A phenylalanine on a helix is the landmark of this site on a Bdellovibrionota protein, the transcription elongation factor GreA/GreB C-terminal domain-containing protein. The binder is an antibody Fv, and both of its chains gather around that ring. All structures here are computational predictions, and each outcome is calculated from the modelled interface rather than measured.

Target, possibly one domain of the full protein: MDDHIILVTKKDLLRISHVLSFQGSDEFESLELELDRAKVLENDCVPADLVTMNSKFQFLNLQDDKEMTISLVYPSDSNFAEGKISVLAPLGSALLGLRVGQSINWMFPDGQTKTLKITRMLYQPEESEDWHL

Starting binder: VH: EVQLQQSGAELVRPGASVKLSCTASGFTDTDNLMHWVKQRPEQGLEWIGRINLDDGSTEYDPSFQGKATITADTSSNTAYLELSSLTSEDTAVYYCTRMFWLLPNPFVYWGQGTSVTVSS VL: DIQMTQSPASLSASVGETVTITCRASGNIGNDLAWYQQKQGKSPQLLVYNARLLFDGVPSRFSGSGSGTQYSLKINSLQPEDFGSYYCQHYDGGKGFTFGGGTKLEVK

Here is the predicted structure of the unmutated complex.
Amino acid sequence: MDDHIILVTKKDLLRISHVLSFQGSDEFESLELELDRAKVLENDCVPADLVTMNSKFQFLNLQDDKEMTISLVYPSDSNFAEGKISVLAPLGSALLGLRVGQSINWMFPDGQTKTLKITRMLYQPEESEDWHL
Amino acid sequence: EVQLQQSGAELVRPGASVKLSCTASGFTDTDNLMHWVKQRPEQGLEWIGRINLDDGSTEYDPSFQGKATITADTSSNTAYLELSSLTSEDTAVYYCTRMFWLLPNPFVYWGQGTSVTVSS
Amino acid sequence: DIQMTQSPASLSASVGETVTITCRASGNIGNDLAWYQQKQGKSPQLLVYNARLLFDGVPSRFSGSGSGTQYSLKINSLQPEDFGSYYCQHYDGGKGFTFGGGTKLEVK
Repeated sequence: MDDHIILVTKKDLLRISHVLSFQGSDEFESLELELDRAKVLENDCVPADLVTMNSKFQFLNLQDDKEMTISLVYPSDSNFAEGKISVLAPLGSALLGLRVGQSINWMFPDGQTKTLKITRMLYQPEESEDWHL
Repeated sequence: EVQLQQSGAELVRPGASVKLSCTASGFTDTDNLMHWVKQRPEQGLEWIGRINLDDGSTEYDPSFQGKATITADTSSNTAYLELSSLTSEDTAVYYCTRMFWLLPNPFVYWGQGTSVTVSS
Repeated sequence: DIQMTQSPASLSASVGETVTITCRASGNIGNDLAWYQQKQGKSPQLLVYNARLLFDGVPSRFSGSGSGTQYSLKINSLQPEDFGSYYCQHYDGGKGFTFGGGTKLEVK
């Protein structure tokens, strides 16, 4: 999972790298390493089911079958009440570059680790040709 | 829209007991833990314990065992904090608080607090 | 059990100044640290989680930093609404919850 090569758009790579340039050098090492290893995609090669910046998608919690909807956003757009999760937050960093059908393990507030599976892409800027996002 | 509503202020005698309530509304996430925190006048915050509103299981800080009892009514999404054998040390504001599952376990939502005054 | 030592206990500053509050853990806590603001007569409010990430709506003049056992909250260019009390908190997998002793930030 963490040793897989993620896919990232050139736009997202540049924007995330810019955001990281304002952070301390050691604060986001894991995300920086993932980006250094990433396969950079051109606009016409982006899979429609890829989690990209500003995409909106659904998770299924495999333990209780509940669905949740989130968006992956830049830090200034963070809004937990609306499910908008910063790429710098631990969950957001783990989601970047995943595809529908892939899962992550997430530690819930009760201390238990649960499996969250991405089940549906609801909105992807690249698919919608919203290149300014 | 997410809210934690606590019961009103209490003025009680030493040696008595008091039962405080906290009702959760607007939560749609899969985690249903309610925590209680104590704050004495001009002092810091102390974690008392927690309850799972779904199954009633509890965990307490050792310093509050025998003093605090946390219960719940799962049908109304309400947690209760009962304090026994009250002394002046129990004069404090008591908060209920909850985490948000998308974050690594900080207290995101806080009730307004319930003031308990123990006076002779 | 992790102990949290917060300093200073009180601090006087003027609007426009920059202040730093520190929190020391008795052992390595990694990124499992939060900062809270509590204004007089109000509930605590989350400011920073994961040691350095700002919660929603928190102004960029706030910043958290640190690692291992030493952590800081910095407030650049204090505003009138920033006066109040500040607390650090260690958290551990939905279990251990240890607060620092607090810092009261008062207007000079």

Numbering runs sequentially along each chain, not by an antibody scheme. At the start, target Phe80 is surrounded by heavy-chain Phe100 and Leu103 and light-chain Tyr49, Phe55 and Asp56. Heavy-chain Trp101 and Leu102, in CDR-H3, rest on a hydrophobic patch that includes target Met68, Ile85, Leu91 and Trp106, while CDR-H1 meets the target loop bearing Pro109 and Asp110. Each design is made from, and compared with, the best so far, called the baseline.

The first design combines heavy-chain D31A and L102F with light-chain D56F, and it scores far below the baseline. No reliable binding pose emerges. Originally, heavy-chain Asp31 touches target Pro109, heavy-chain Leu102 lies against target Ile85 and Leu91, and light-chain Asp56 hydrogen-bonds to target Ser78 and the Phe80 backbone. Phenylalanine cannot supply those side-chain bonds, but any of the mutations could be responsible.

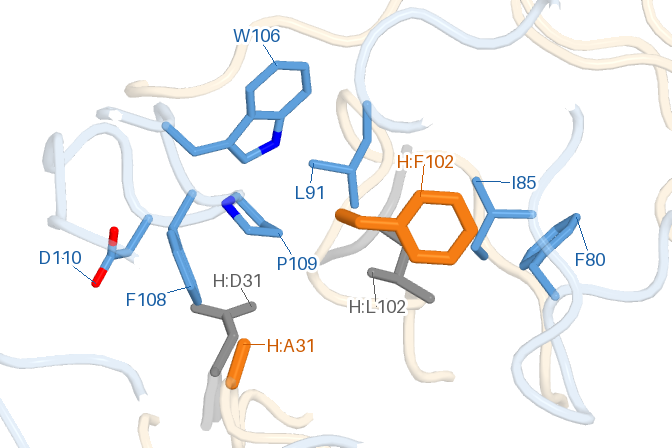
Heavy-chain L102F and D31A, with old side chains gray, new ones orange, and target residues including Ile85, Leu91 and Pro109 blue. Here and below, any dashes link polar atoms that lie close in one sampled model; the text goes by what most predictions agree on, which may be fewer bonds.

Heavy-chain R50T, F100H and L103K together are predicted to be very damaging, and the antibody can no longer be placed with confidence. Heavy-chain Arg50 in CDR-H2 only grazes target Pro109 and Asp110 in the baseline, whereas the other two positions cover target Phe80. Histidine and lysine plausibly make that cover too polar.

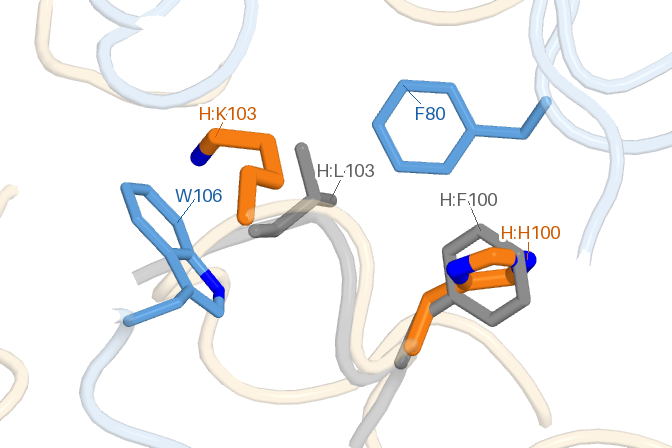
Heavy-chain F100H and L103K beside target Phe80 and Trp106.

With light-chain D56S alone, predicted affinity falls. The CDR-L2 aspartate bonds to target Ser78 and the Phe80 backbone and leans on Asn79 and Phe80; serine only brushes this stretch. It is probably too short to reach the partners that a carboxylate can.

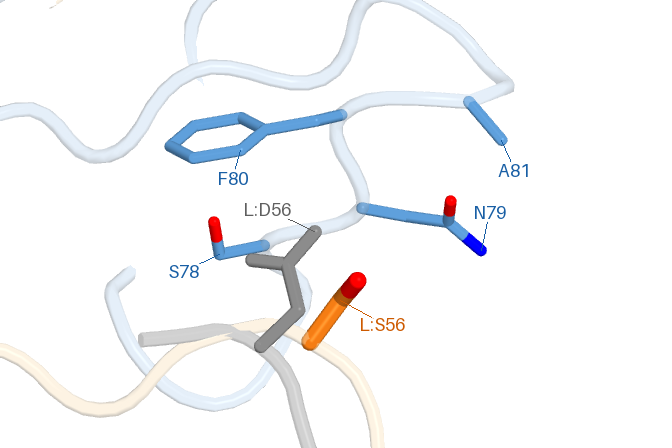
Light-chain D56S next to target Ser78, Asn79 and Phe80.

Heavy-chain F100M with light-chain N50I and D56Y is strongly disfavored by the calculation. The mutations alter contacts with target Phe80, Pro90 and the Ser78 loop. With no dependable model of the new complex, their effects cannot be separated.

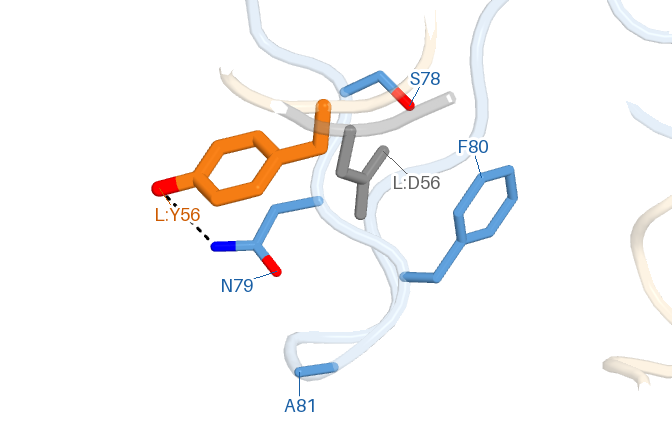
Light-chain D56Y with target Ser78, Asn79, Phe80 and Ala81.

Light-chain D56Y by itself sharply reduces predicted binding and also leaves the pose uncertain, so it could account for the preceding result. Tyrosine fares worse than serine here, suggesting that unwanted bulk adds to the cost of losing the aspartate's hydrogen bonds.

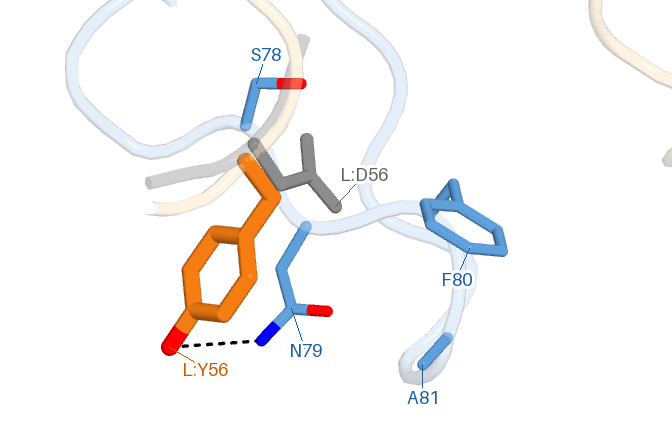
The single mutation light-chain D56Y near target Ser78, Asn79 and Phe80.

Next, heavy-chain W101F joins light-chain F55V and D56Y, and the design scores far below the baseline, without a convincing pose. Heavy-chain Trp101 normally spans target Met68, Trp106, Phe108 and Leu116, and light-chain Phe55 meets target Phe80. Smaller side chains would cover less of these surfaces, but since D56Y is so damaging alone, this says little about either.

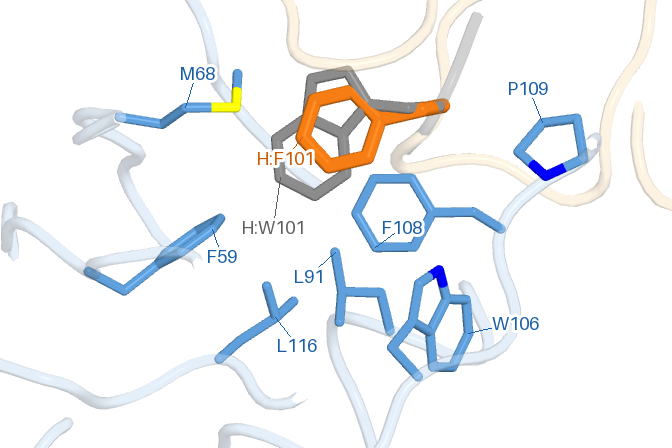
Heavy-chain W101F among target Met68, Trp106, Phe108 and Leu116.

For heavy-chain M99T and N105M with light-chain L53K, predicted affinity falls steeply, and the complex is not reliably modelled. In the baseline, heavy-chain Met99 touches target Pro109, heavy-chain Asn105 has no consistent partner, and light-chain Leu53 sits against target Phe28, Leu88 and Ala89. Placing a charge on that nonpolar surface is one likely cause.

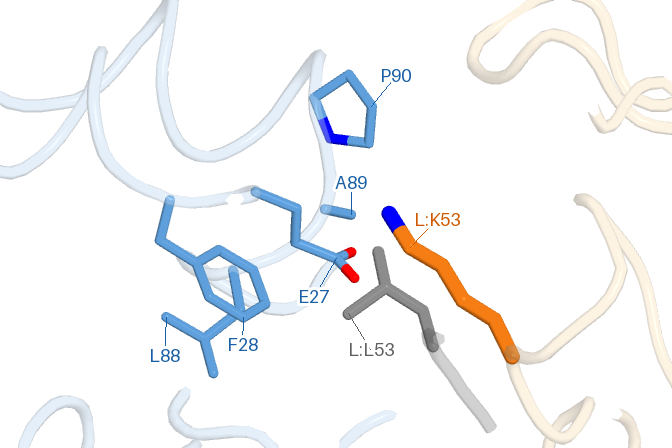
Light-chain L53K facing target Phe28, Leu88 and Ala89.

Heavy-chain L102M is predicted to be advantageous and becomes the baseline. Methionine keeps leucine's contacts with target Ile85 and Leu91 and extends to Ile70, while neighboring heavy-chain Trp101 gains target Ile70 and Leu91. A longer, unbranched side chain appears to follow this hydrophobic surface more closely.

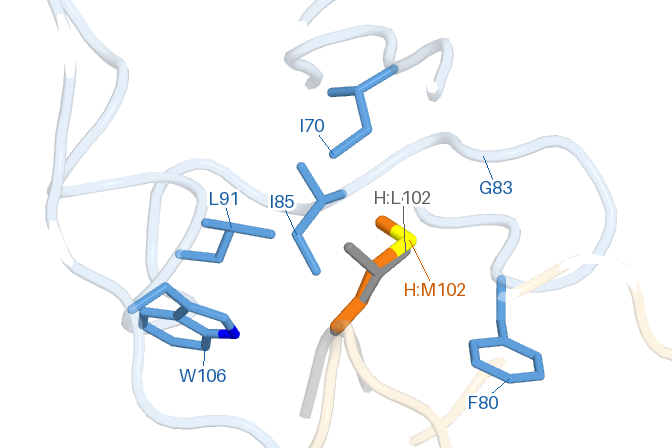
Heavy-chain L102M among target Ile70, Ile85 and Leu91.

Heavy-chain D31N and F100L, together with the reversal M102L, leave predicted binding essentially unchanged, so the baseline stays. Heavy-chain Asn31 still meets target Pro109, and heavy-chain Leu100 still meets target Phe80. The restored leucine trades target Ile70 and Leu91 for Phe80, and light-chain Asp56 stops packing against that ring. The other mutations may offset the loss of methionine.

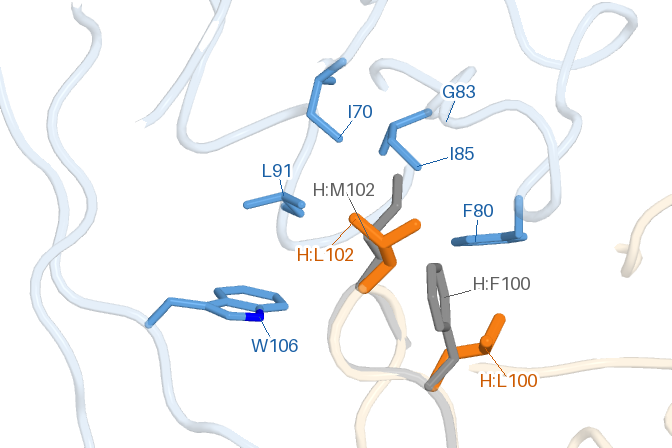
Heavy-chain M102L and F100L with target Ile70, Phe80, Ile85 and Leu91.

Heavy-chain M99A and F100L with light-chain F55Y score above the baseline, and all three are carried forward. Each keeps its partner: target Pro109 for the alanine, and target Phe80 for the leucine and tyrosine. Elsewhere, heavy-chain Thr30, Trp101 and Pro104 gain packing with target Met68, Leu116 and Phe108 respectively, although heavy-chain Met102 slips off target Ile70 and light-chain Asp56 loses its packing with target Phe80. Smaller side chains may let CDR-H3 settle differently, but no single mutation can take the credit.

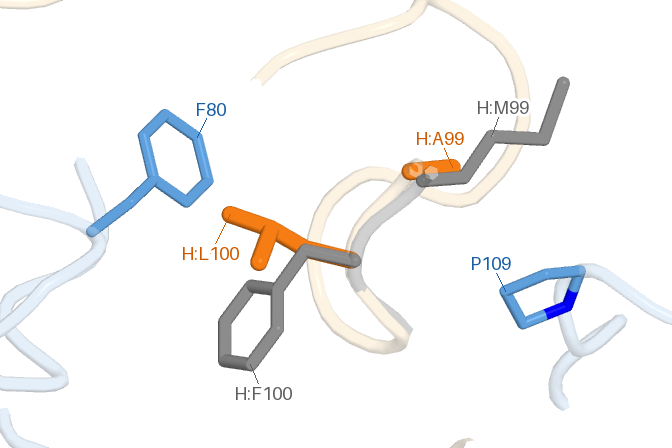
Heavy-chain F100L and M99A beside target Phe80 and Pro109.

The combination of heavy-chain D31F and M34I with light-chain G93S is predicted to be tolerated, with no clear gain, and is not kept. Heavy-chain Phe31 spreads from target Pro109 onto Phe108 and Asp110, heavy-chain Ile34 makes no lasting contact, and light-chain Ser93 only skims the target. Losses may cancel the broader coverage: heavy-chain Thr30, Leu100 and Pro104 part from target Met68, Phe80 and Trp106 respectively.

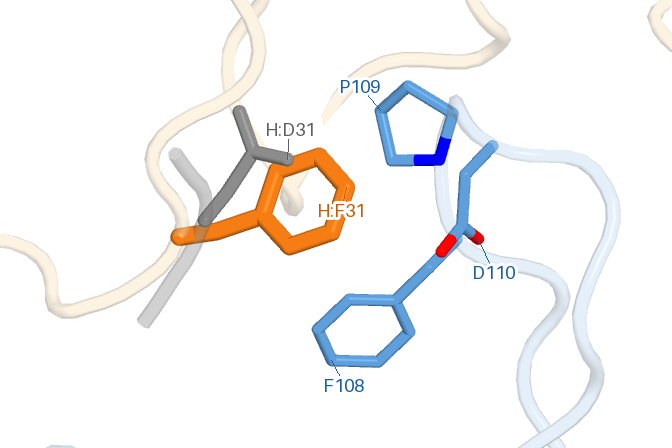
Heavy-chain D31F near target Phe108, Pro109 and Asp110.

Heavy-chain A99G and L100E with light-chain R52L greatly reduce predicted binding. Glycine loses hold of target Pro109, and glutamate sets a charge against target Phe80. Light-chain Leu52 still touches target Glu27 and Phe28 but cannot form arginine's salt bridge to Glu27. Packing also suffers nearby, as heavy-chain Trp101 loses target Leu116 and heavy-chain Met102 shifts from target Ile85 to Gly83. Each change could contribute.

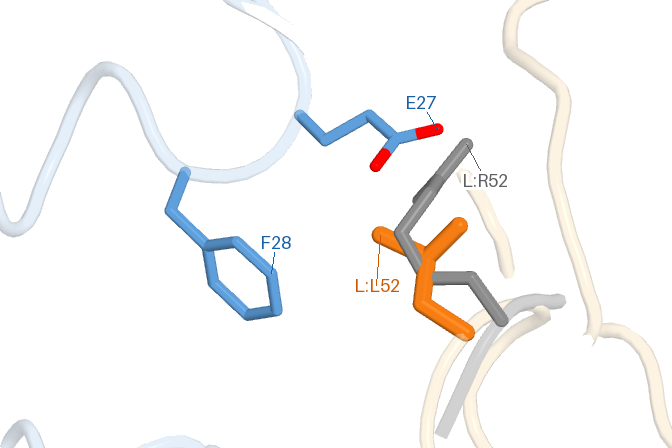
Light-chain R52L alongside target Glu27 and Phe28.

A design with heavy-chain T30P and light-chain Y49N and G94R is heavily disfavored by the calculation and yields no trustworthy pose. In the baseline, heavy-chain Thr30 touches target Met68, light-chain framework residue Tyr49 flanks target Phe80, and light-chain Gly94 has no regular contact. Proline might distort CDR-H1, and asparagine would remove an aromatic neighbor of target Phe80, though neither idea is tested alone.

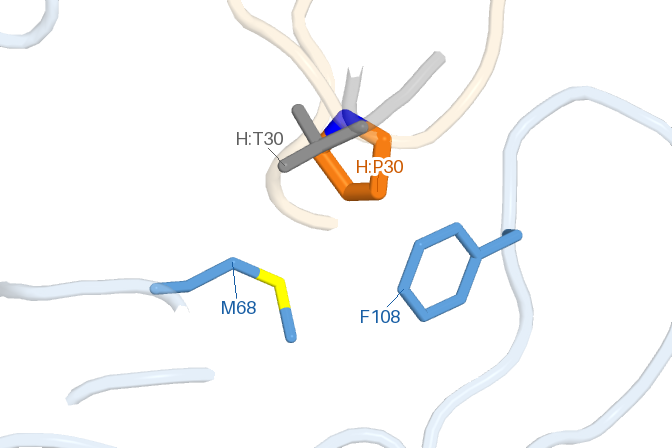
Heavy-chain T30P laid onto the baseline's pose, with target Met68 and Phe108.

With heavy-chain D31E and light-chain Y49F and L53M, predicted affinity falls. The direct contacts do not explain it: glutamate keeps target Pro109, phenylalanine keeps target Phe80, and methionine adds target Phe28 and Ala89 to Leu88. The cost may be indirect, since heavy-chain Pro104 comes away from target Trp106, Phe108 and Pro109, even as heavy-chain Asn105 picks up the last of these.

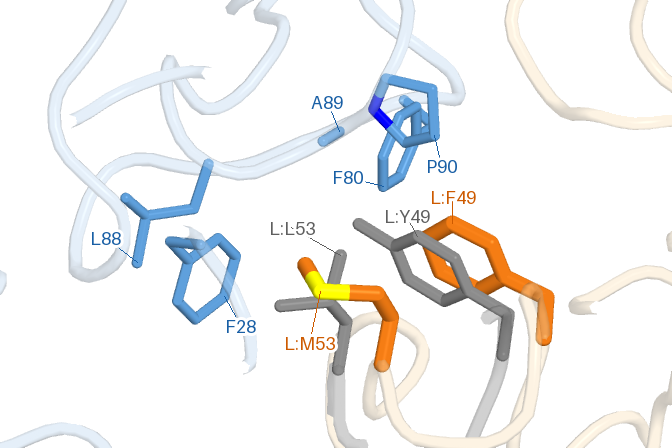
Light-chain L53M and Y49F with target Phe28, Phe80, Leu88 and Ala89.

Heavy-chain Y109F with light-chain N50L and Y55K scores far below the baseline. The heavy-chain position loses a faint contact with target Ala81, light-chain Leu50 hardly reaches target Pro90, and heavy-chain Pro104 leaves target Trp106 and Phe108. Light-chain Lys55 still lies against target Phe80, but a flexible, charged side chain is probably a poor substitute for an aromatic ring there.

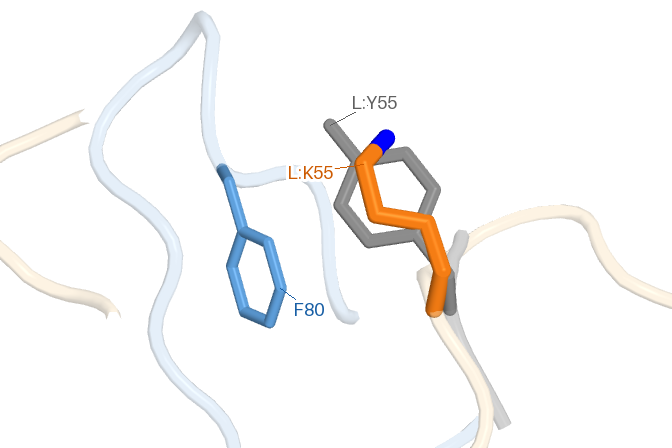
Light-chain Y55K beside target Phe80.

Heavy-chain D31F and P106A with light-chain G94S improve predicted binding, and all three enter the baseline. Where aspartate touches only target Pro109, heavy-chain Phe31 also covers target Phe108, Asp110 and Lys114. Heavy-chain Thr30 exchanges target Met68 for a backbone hydrogen bond to target Lys66, heavy-chain Pro104 adds target Met107, and light-chain Tyr91 bonds to the backbone of target Pro109. The other two mutated residues have no stable target contact. Since D31F also appears in an earlier design with no gain, its companions may matter, perhaps through loop shape.

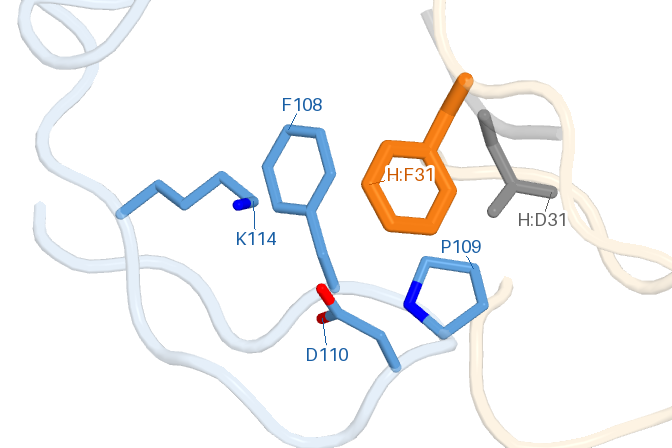
Heavy-chain D31F with target Phe108, Pro109, Asp110 and Lys114.

Heavy-chain T58A and A106S with light-chain S94G score about level with the baseline and are not adopted. None of these positions steadily touches the target before or after, and the result suggests that light-chain Ser94 is not essential.

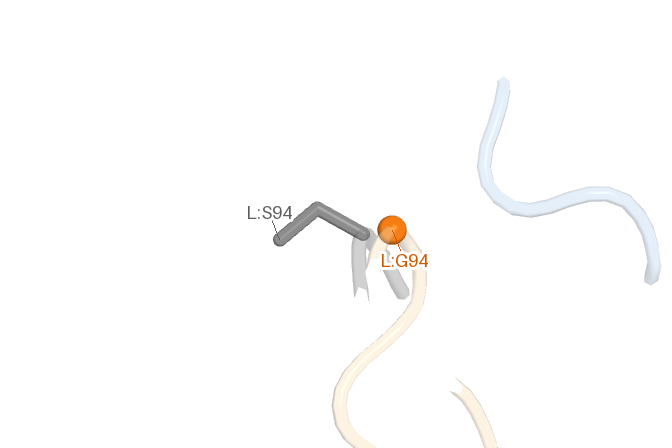
Light-chain S94G, with no target residue near enough to be drawn.

The best design overall carries heavy-chain D31F, M99A, F100L, L102M and P106A with light-chain F55Y and G94S. It scores far above the starting binder, and its interface is predicted with confidence.

Final binder: VH: EVQLQQSGAELVRPGASVKLSCTASGFTDTFNLMHWVKQRPEQGLEWIGRINLDDGSTEYDPSFQGKATITADTSSNTAYLELSSLTSEDTAVYYCTRALWMLPNAFVYWGQGTSVTVSS VL: DIQMTQSPASLSASVGETVTITCRASGNIGNDLAWYQQKQGKSPQLLVYNARLLYDGVPSRFSGSGSGTQYSLKINSLQPEDFGSYYCQHYDGSKGFTFGGGTKLEVK

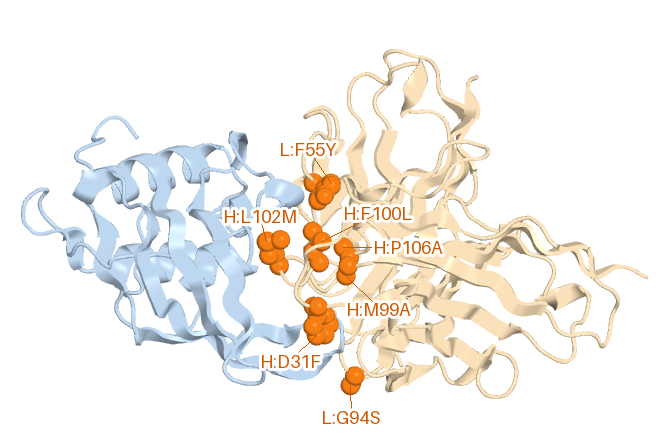
The whole final complex, with the target pale blue, the binder pale orange, and side chains that differ from the start as orange spheres.

The predictions favor a binder that surrounds target Phe80 with uncharged, largely hydrophobic side chains: leucine at heavy-chain 100 and 103, and tyrosine at light-chain 49 and 55. Beside them, light-chain Asp56 supplies hydrogen bonds to target Ser78 and the Phe80 backbone. On the hydrophobic patch, the favored pair is heavy-chain Trp101 and a flexible Met102. Of these preferences, only light-chain Asp56 and heavy-chain Met102 are supported by single mutations.

Around target Pro109, the best model uses an aromatic ring at heavy-chain 31, a small alanine at heavy-chain 99 and close packing by heavy-chain Pro104, while heavy-chain Arg50 and light-chain Tyr91 bond to the target backbone. It also keeps light-chain Arg52 near target Glu27 and a nonpolar light-chain Leu53 against target Leu88.

The calculations argue most clearly against serine or a bulky ring at light-chain 56. Designs that put a new charge against the target's Phe80 ring or Leu88 surface, or that pull heavy-chain Pro104 off target Phe108, are also disfavored, though that evidence comes from combined mutations.